User: The target is a toxin from Alphaproteobacteria, possibly a single domain of it: MAEYRLSERTRADLIDIYDFTESRFGKYQAEAYYAGLIRSFGLLADFPLIGQQVDELAAGYRRFRFQSHLIFYTVQPDHVEIRAILHGAQDIRPQLFD

The starting minibinder is: MSSFSVNDDWDNFSPEEKAFYNRFQEAMIDFVEENGRSPGLTAEALERVFKDQMEKHAPPEERESYAEKIQGFFGDNFNFRSLLLQ

In silico complex, binder last:
Amino acid sequence: MAEYRLSERTRADLIDIYDFTESRFGKYQAEAYYAGLIRSFGLLADFPLIGQQVDELAAGYRRFRFQSHLIFYTVQPDHVEIRAILHGAQDIRPQLFD
Amino acid sequence: MSSFSVNDDWDNFSPEEKAFYNRFQEAMIDFVEENGRSPGLTAEALERVFKDQMEKHAPPEERESYAEKIQGFFGDNFNFRSLLLQ
């Protein structure tokens, strides 16, 4: 059974990514990128174990790359919870997952 | 063994390898959307999508390297390398 839910942090991350992409590459690129992220959440919901485990960074977390961003999520009994979306070039530290 | 948190092997990908990863991901998403929540939507089906993408878009001499690099981005229940032995 395949559903996903977005944390409040992820909702904020999506807004930030859209705004950055729009300012740098324009509206059409921002819309396409945003849509690609949303479609990726659907894939994660259908295949919760497809992302690589990253327990060393945060217990129970998995990571899945979409282009320049990493989607961090956890597997719940009846859904995946999308926890954060971070740019892959940044220095990702455990405190981001408090 | 080193930390695997966001070990960014992505920086070690060539532009062609990055394009392949992105194309493969899009093919997986397309496959899932086309098949909905059918019982046939399995890890093995996604591995076949990978094999199809490899045959269409990866030079024969680079396929083992592509599979090794791609394998590191996915969970242990997927085995993209074994498809190259067939």
């Amino acid at each position: 059974m395949a559903e996903y839910r977005l944390s409040e942090r992820t909702r904020a991350d999506l807004i930030d990514i859209y705004d950055f992409t729009e300012s740098r590459f324009g509206k059409y690129q921002a819309e396409a990128y945003y849509a690609g992220l949303i479609r990726s959440f659907g894939l994660l919901a259908d295949f919760p174990l497809i992302g690589q485990q990253v327990d060393e960074l945060a217990a129970g977390y998995r990571r899945f790359r979409f282009q320049s961003h990493l989607i961090f999520y956890t597997v719940q009994p009846d859904h995946v919870e999308i926890r954060a979306i971070l740019h892959g070039a940044q220095d990702i530290r455990p405190q981001l997952f408090d | 063994m080193s930390s695997f948190s966001v070990n960014d092997d992505w920086d070690n990908f060539s532009p062609e390898e990055k394009a392949f990863y992105n194309r493969f991901q899009e093919a997986m998403i397309d496959f899932v959307e086309e098949n909905g929540r059918s019982p046939g939507l399995t890890a093995e089906a996604l591995e076949r999508v990978f094999k199809d993408q490899m045959e269409k878009h990866a030079p024969p001499e680079e396929r083992e390297s592509y599979a090794e690099k791609i394998q590191g981005f996915f969970g242990d229940n997927f085995n993209f390398r074994s498809l190259l032995l067939q």

Reply: Every structure and binding effect discussed here is a computer prediction, not a measurement.

User: What does M1Q/N77V do? Both are binder loop positions: Met1 has no steady contact, and Asn77 grazes target Leu49.

Reply: The design comes out ahead in the prediction and becomes the running best. Gln1 stays free, while Val77 brushes target Phe47 and Leu49. Binder Phe78 gains packing on Phe47 and binder Ser3 a backbone hydrogen bond to target Arg93, though binder Met28 and Val32 lose some packing. Valine may suit this greasy patch better than asparagine, but neither mutation is tested alone.

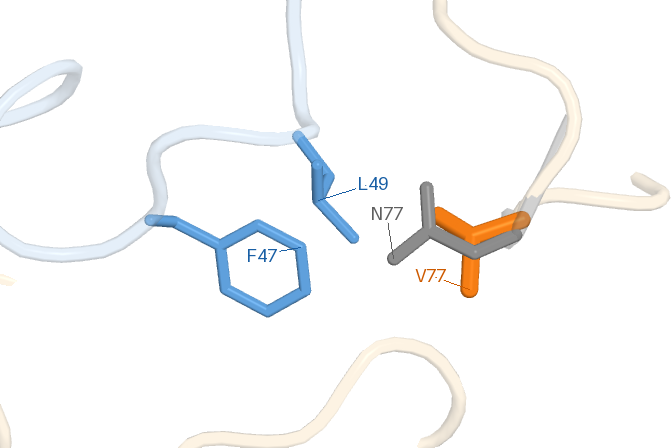
N77V beside target Phe47 and Leu49, with the old side chain gray, the new one orange and target residues blue. In every panel, a dashed line is a polar contact in that particular model; the text counts only contacts that most of the models share.

User: Now on that design, L41M/G75A? In the binder's loops, Leu41 rests on target Asp46 and Phe47, and Gly75 hydrogen-bonds to target Ile50, backbone to backbone.

Reply: The modelled interface deteriorates, so both are dropped. Met41 keeps Phe47 but loses Asp46, and Ala75 retains the bond. Farther off, binder Ser3 and Val6 lose backbone bonds to target Arg93 and Ile92. Methionine may fit less snugly, or the added methyl may strain the loop.

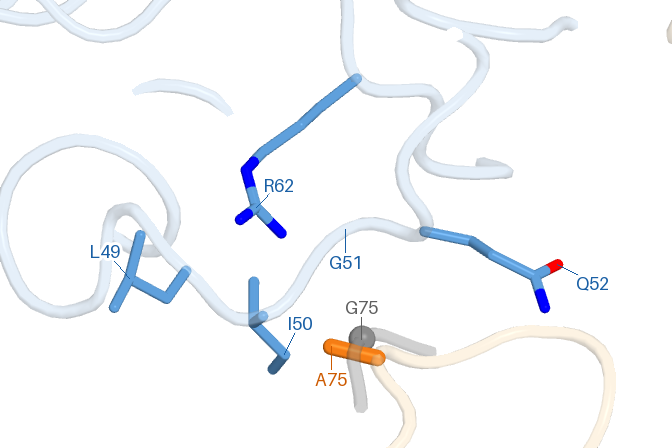
G75A with target Leu49, Ile50, Gly51, Gln52 and Arg62.

User: And W10Y/L46F? The binder's loop residue Trp10 lies against target Arg65, and Leu46, in its second helix, against target Phe47.

Reply: This pair is predicted to be harmful and is not kept. Tyr10 still meets Arg65, and Phe46 reaches target Leu43 as well as Phe47, but the Ser3 and Val6 backbone bonds again disappear. Perhaps tyrosine covers the arginine less well, or the bulk at 46 shifts the binder.

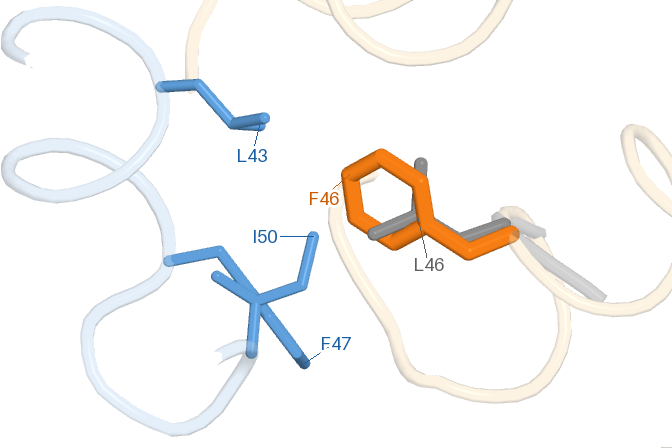
L46F with target Leu43, Phe47 and Ile50.

User: What about F4Y/S5E, near the binder's N-terminus? Phe4 skims target Ile92, Arg93 and Pro94, and Ser5 hydrogen-bonds to target Asp91.

Reply: The prediction is essentially unchanged, and the running best stays. Neither new residue holds a steady contact, and those same Ser3 and Val6 bonds go. Their loss alone therefore seems a poor explanation for the earlier setbacks.

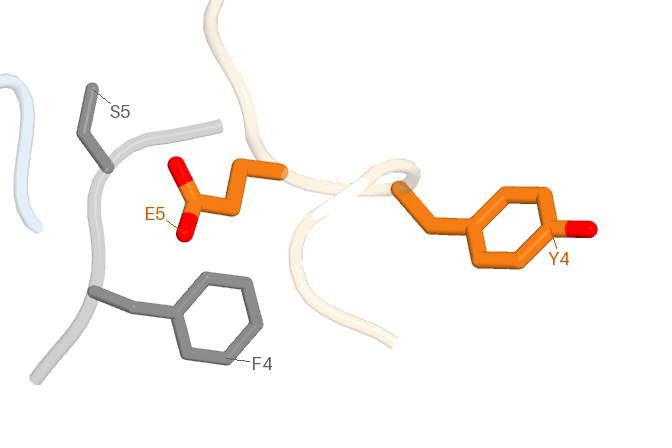
S5E and F4Y, with the old binder laid onto the new pose and no target residue near enough to draw.

User: How does V6Y/Y21F fare? Binder Val6 touches target Glu56 and makes backbone bonds with Arg63 and Ile92. Tyr21, in the binder's first helix, packs against target Arg65 and hydrogen-bonds to its backbone.

Reply: It is predicted to be harmless, but does not replace the running best. Tyr6 spreads over target Glu56, Leu57, Ile92 and Pro94, keeping the Arg63 bond but not the Ile92 one. Phe21 still packs on Arg65 but has no hydroxyl to bond with. Gains and losses may cancel.

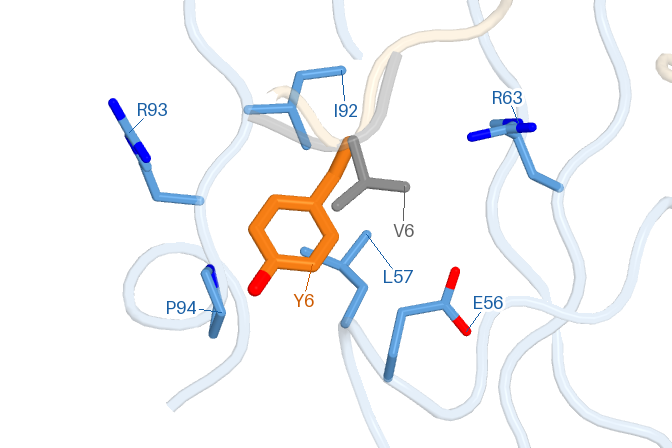
V6Y with target Glu56, Leu57, Arg63, Ile92, Arg93 and Pro94.

User: What happens with R37K/D76V? Among the binder's loop residues, Arg37 leans on the target's Met1, and Asp76 only just reaches target Gln53.

Reply: The design comes out behind in the prediction and is set aside. Neither replacement contacts the target steadily, although binder Val32 regains target Phe47. Arginine's flat tip may pack better than lysine's, or valine may be poorly suited to an exposed spot.

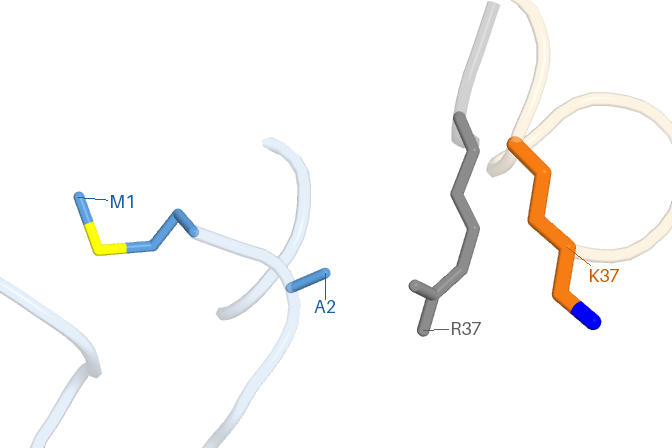
R37K with target Met1 and Ala2.

User: And E26K/E33G? Both glutamates sit in the binder's first helix and form salt bridges with target Arg39.

Reply: Here the modelled interface deteriorates, leaving the running best in place. Both bridges vanish and binder Phe78 slips off target Phe47, despite some new packing elsewhere. The likely cost is removing negative charge and adding positive charge near an arginine. Glycine may also loosen the helix.

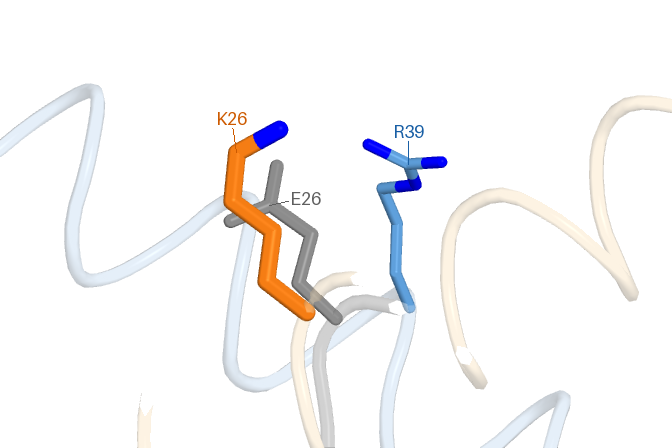
E26K with target Arg39.

User: What of G72L/F78Y? Gly72, in the binder's third helix, lightly touches target Gln52 and Arg63, while Phe78 in the following loop packs against target Phe47 and Ile50.

Reply: Together they are predicted to be harmful and are discarded. Leu72 makes the same faint contacts, Tyr78 holds Ile50 but loses Phe47, and binder Ser3, Val6 and Asn7 lose hydrogen bonds. A hydroxyl may be unwelcome on this nonpolar patch, though the leucine could contribute.

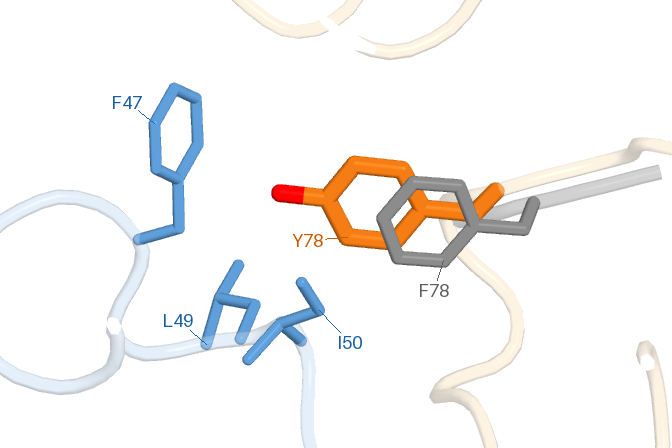
F78Y with target Phe47, Leu49 and Ile50.

User: How about Y21Q/F74K? Binder Tyr21 has its packing and hydrogen bond with target Arg65, and the loop residue Phe74 sits against target Ile50 and Phe64.

Reply: This design comes out far behind in the prediction and is dropped. The binder can no longer be placed reliably, so its contacts cannot be read. Plausibly, losing both rings removes key anchors, and lysine brings a charge to a hydrophobic surface. The design with Phe21 held level, hinting that the ring there matters more than the hydroxyl.

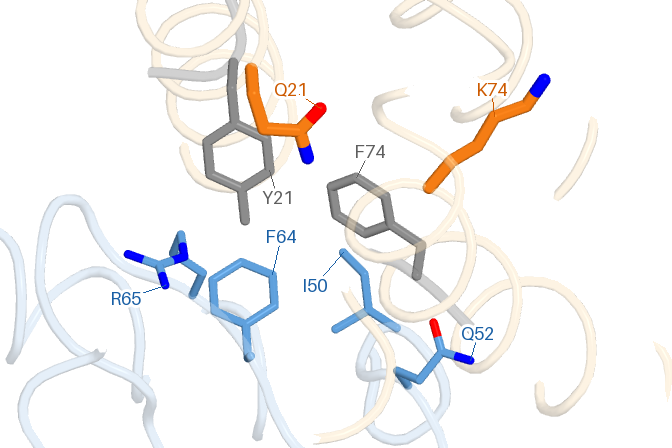
F74K and Y21Q laid onto the earlier design's pose, with target Ile50, Gln52, Phe64 and Arg65.

User: What does R37W/L46H do? Binder Arg37 contacts target Met1, and binder Leu46 contacts target Phe47.

Reply: The modelled interface deteriorates sharply, and neither is retained. Trp37 covers Met1 and adds target Asp46, but His46 has no steady contact. Binder Met28 and Val32 lose target Ile50 and Leu43, respectively, although new backbone bonds form elsewhere. A polar histidine probably disturbs the hydrophobic cluster, and tryptophan's bulk may add to that.

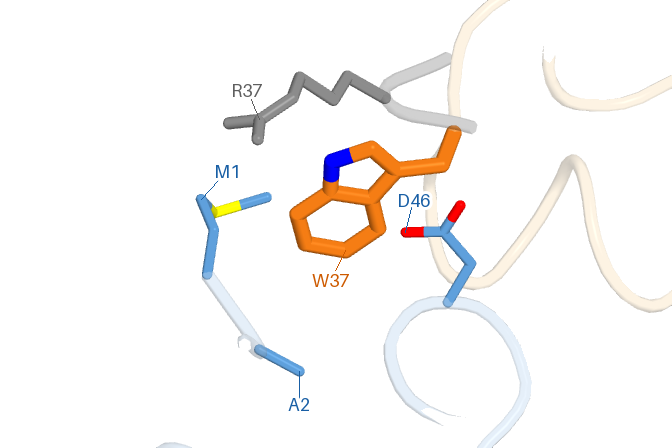
R37W with target Met1, Ala2 and Asp46.

User: And L41Q/T42F, neighbors in a binder loop? Leu41 packs against target Asp46 and Phe47, and Thr42 just brushes Phe47.

Reply: The pair comes out behind in the prediction and is not carried forward. Phe42 now packs against Phe47, but Gln41 loses its hold on the target. The new ring apparently cannot make up for a polar residue in leucine's place.

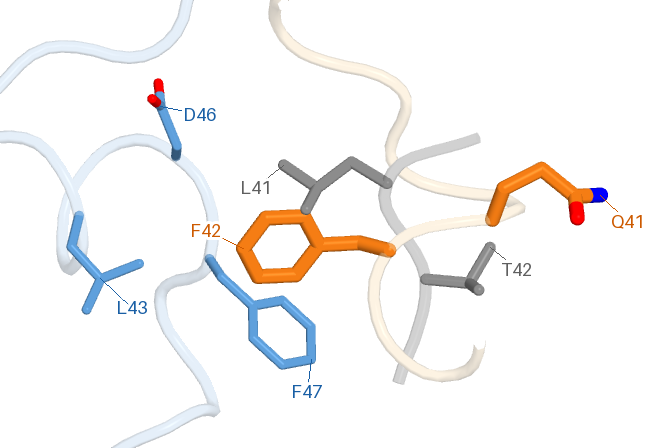
T42F and L41Q with target Leu43, Asp46 and Phe47.

User: What about S3Y/L46T? Binder Ser3 hydrogen-bonds to target Gln95 and, through its backbone, to Arg93. Binder Leu46 rests on target Phe47.

Reply: The change is predicted to be harmful, so the running best stands. Tyr3 trades its hydrogen bonds for packing on Arg93, Thr46 scarcely reaches Phe47, and binder Val6 and Asn7 lose contacts with target Ile92. Threonine is probably too short and polar here, though the tyrosine may share the blame.

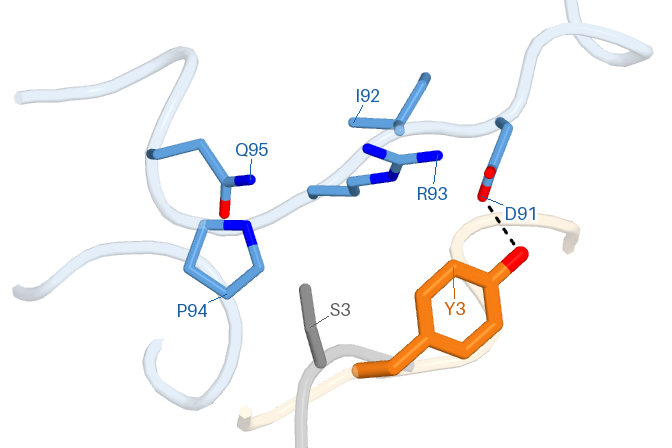
S3Y with target Asp91, Ile92, Arg93, Pro94 and Gln95.

User: How does E34R/T42S turn out? Glu34, in the binder's first helix, has no steady target contact, and Thr42 grazes target Phe47.

Reply: The design comes out level in the prediction and is not adopted. Arg34 stays clear of the target, and Ser42 grazes Phe47 as before. Both positions seem peripheral enough to tolerate these mutations, even a charge reversal at 34.

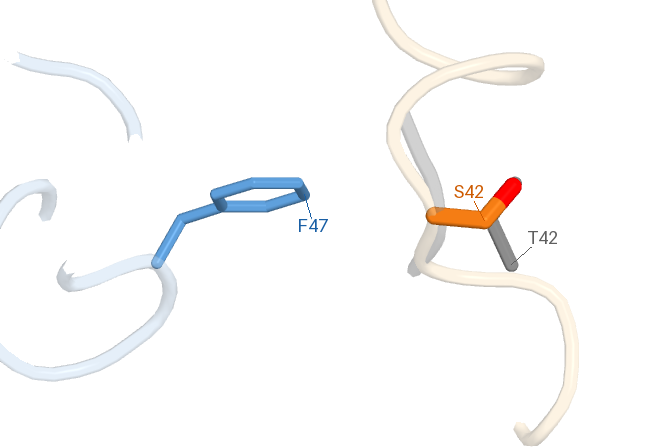
T42S with target Phe47.

User: And Q25T/E33D, both in the binder's first helix? Gln25 packs against target Phe64 and Phe66 and hydrogen-bonds to the Arg65 backbone. Glu33 forms a salt bridge with target Arg39.

Reply: The modelled interface improves, making this the running best. Thr25 keeps only Phe64, and Asp33 preserves the bridge. Binder Ile29 gains target Ser40 and Phe66, while binder Glu26 loses its Arg39 bridge and Val6 its packing on target Glu56. Shorter side chains may let the helix settle closer, but the credit cannot be divided between them.

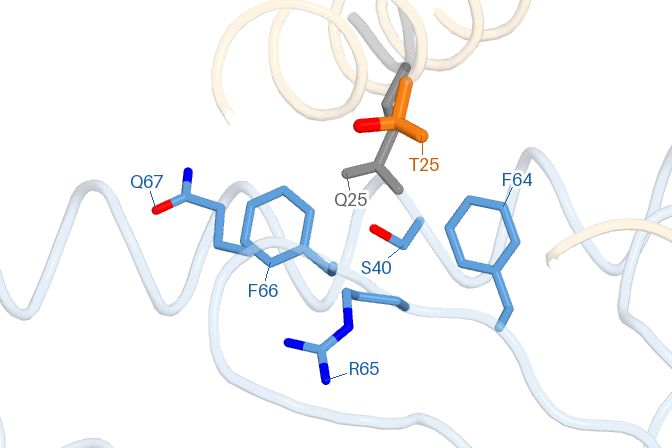
Q25T with target Ser40, Phe64, Arg65, Phe66 and Gln67.

User: From that design, what does L46I/G75A do? Binder Leu46 packs against target Phe47, and binder Gly75 now makes backbone bonds with target Ile50 and Gly51.

Reply: It comes out behind in the prediction and is dropped. Ile46 still meets Phe47, while Ala75 keeps the Ile50 bond but loses Gly51. Both designs with Ala75 fall behind, suggesting that this loop needs glycine's flexibility, although isoleucine's different branching could also matter.

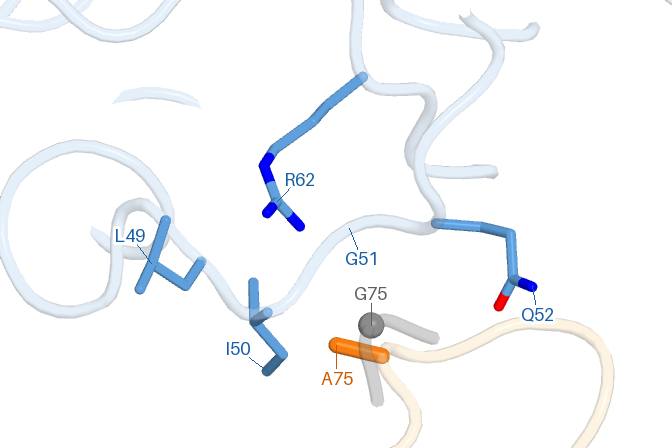
G75A with target Leu49, Ile50, Gly51, Gln52 and Arg62.

User: What about F4I/G72L? Binder Phe4 now lies on target Glu56, and binder Gly72 makes slight contact with target Gln52.

Reply: These are predicted to be harmless, without displacing the running best. Ile4 only skims target Glu56, Ile92, Arg93 and Pro94, and Leu72 makes a backbone hydrogen bond to Gln52. That points tentatively to F78Y as the trouble in G72L/F78Y, though the background differs.

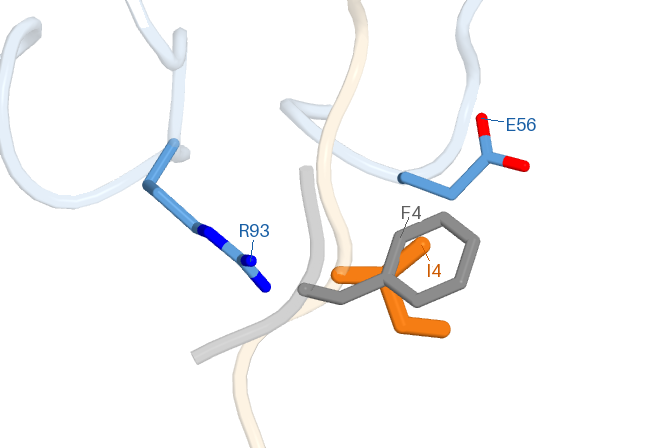
F4I with target Glu56 and Arg93.

User: Which design is best overall, and what does this target want from a binder?

Reply: The best carries M1Q/Q25T/E33D/N77V. It comes out ahead of the start in the prediction, with a confidently modelled interface: QSSFSVNDDWDNFSPEEKAFYNRFTEAMIDFVDENGRSPGLTAEALERVFKDQMEKHAPPEERESYAEKIQGFFGDVFNFRSLLLQ

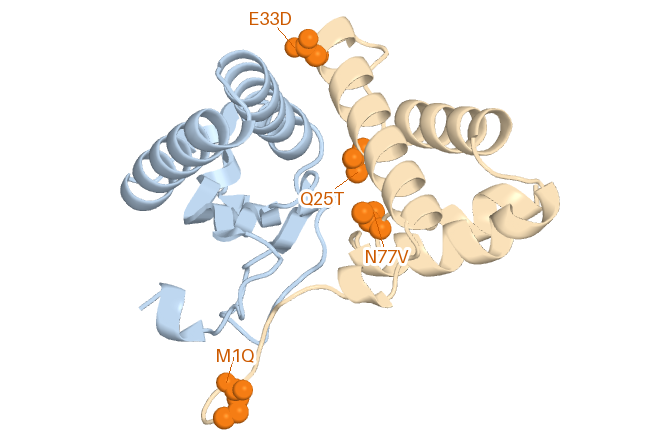
The whole final complex, with the target pale blue, the binder pale orange and side chains that differ from the start as orange spheres.

Because mutations came in pairs, preferences at single positions are inferences. The predictions favor nonpolar cover for target Leu43, Phe47, Ile50, Phe64 and Phe66, supplied by binder Met28, Ile29, Val32, Leu41, Leu46, Phe74 and Phe78. Leucine looks best at 41 and 46, since every design replacing either falls behind. Glycine is favored at binder position 75, where the backbone pairs with target Ile50 and Gly51.

They also favor acidic residues facing target Arg39, here binder Asp30 and Asp33, with the compact Thr25 accompanying Asp33. Target Arg65 is met by binder Asp8 and the rings of Trp10 and Tyr21, and binder Arg37 forms a salt bridge with target Glu3. Binder Val6 and Asn7 hydrogen-bond to target Arg63 and Ile92, while binder positions 4, 5, 34 and 72 appear more forgiving.

The predictions argue against polar or charged residues at binder positions 41, 46, 74 and 78, removing the rings at 21 and 74 together, and stripping negative charge from around target Arg39.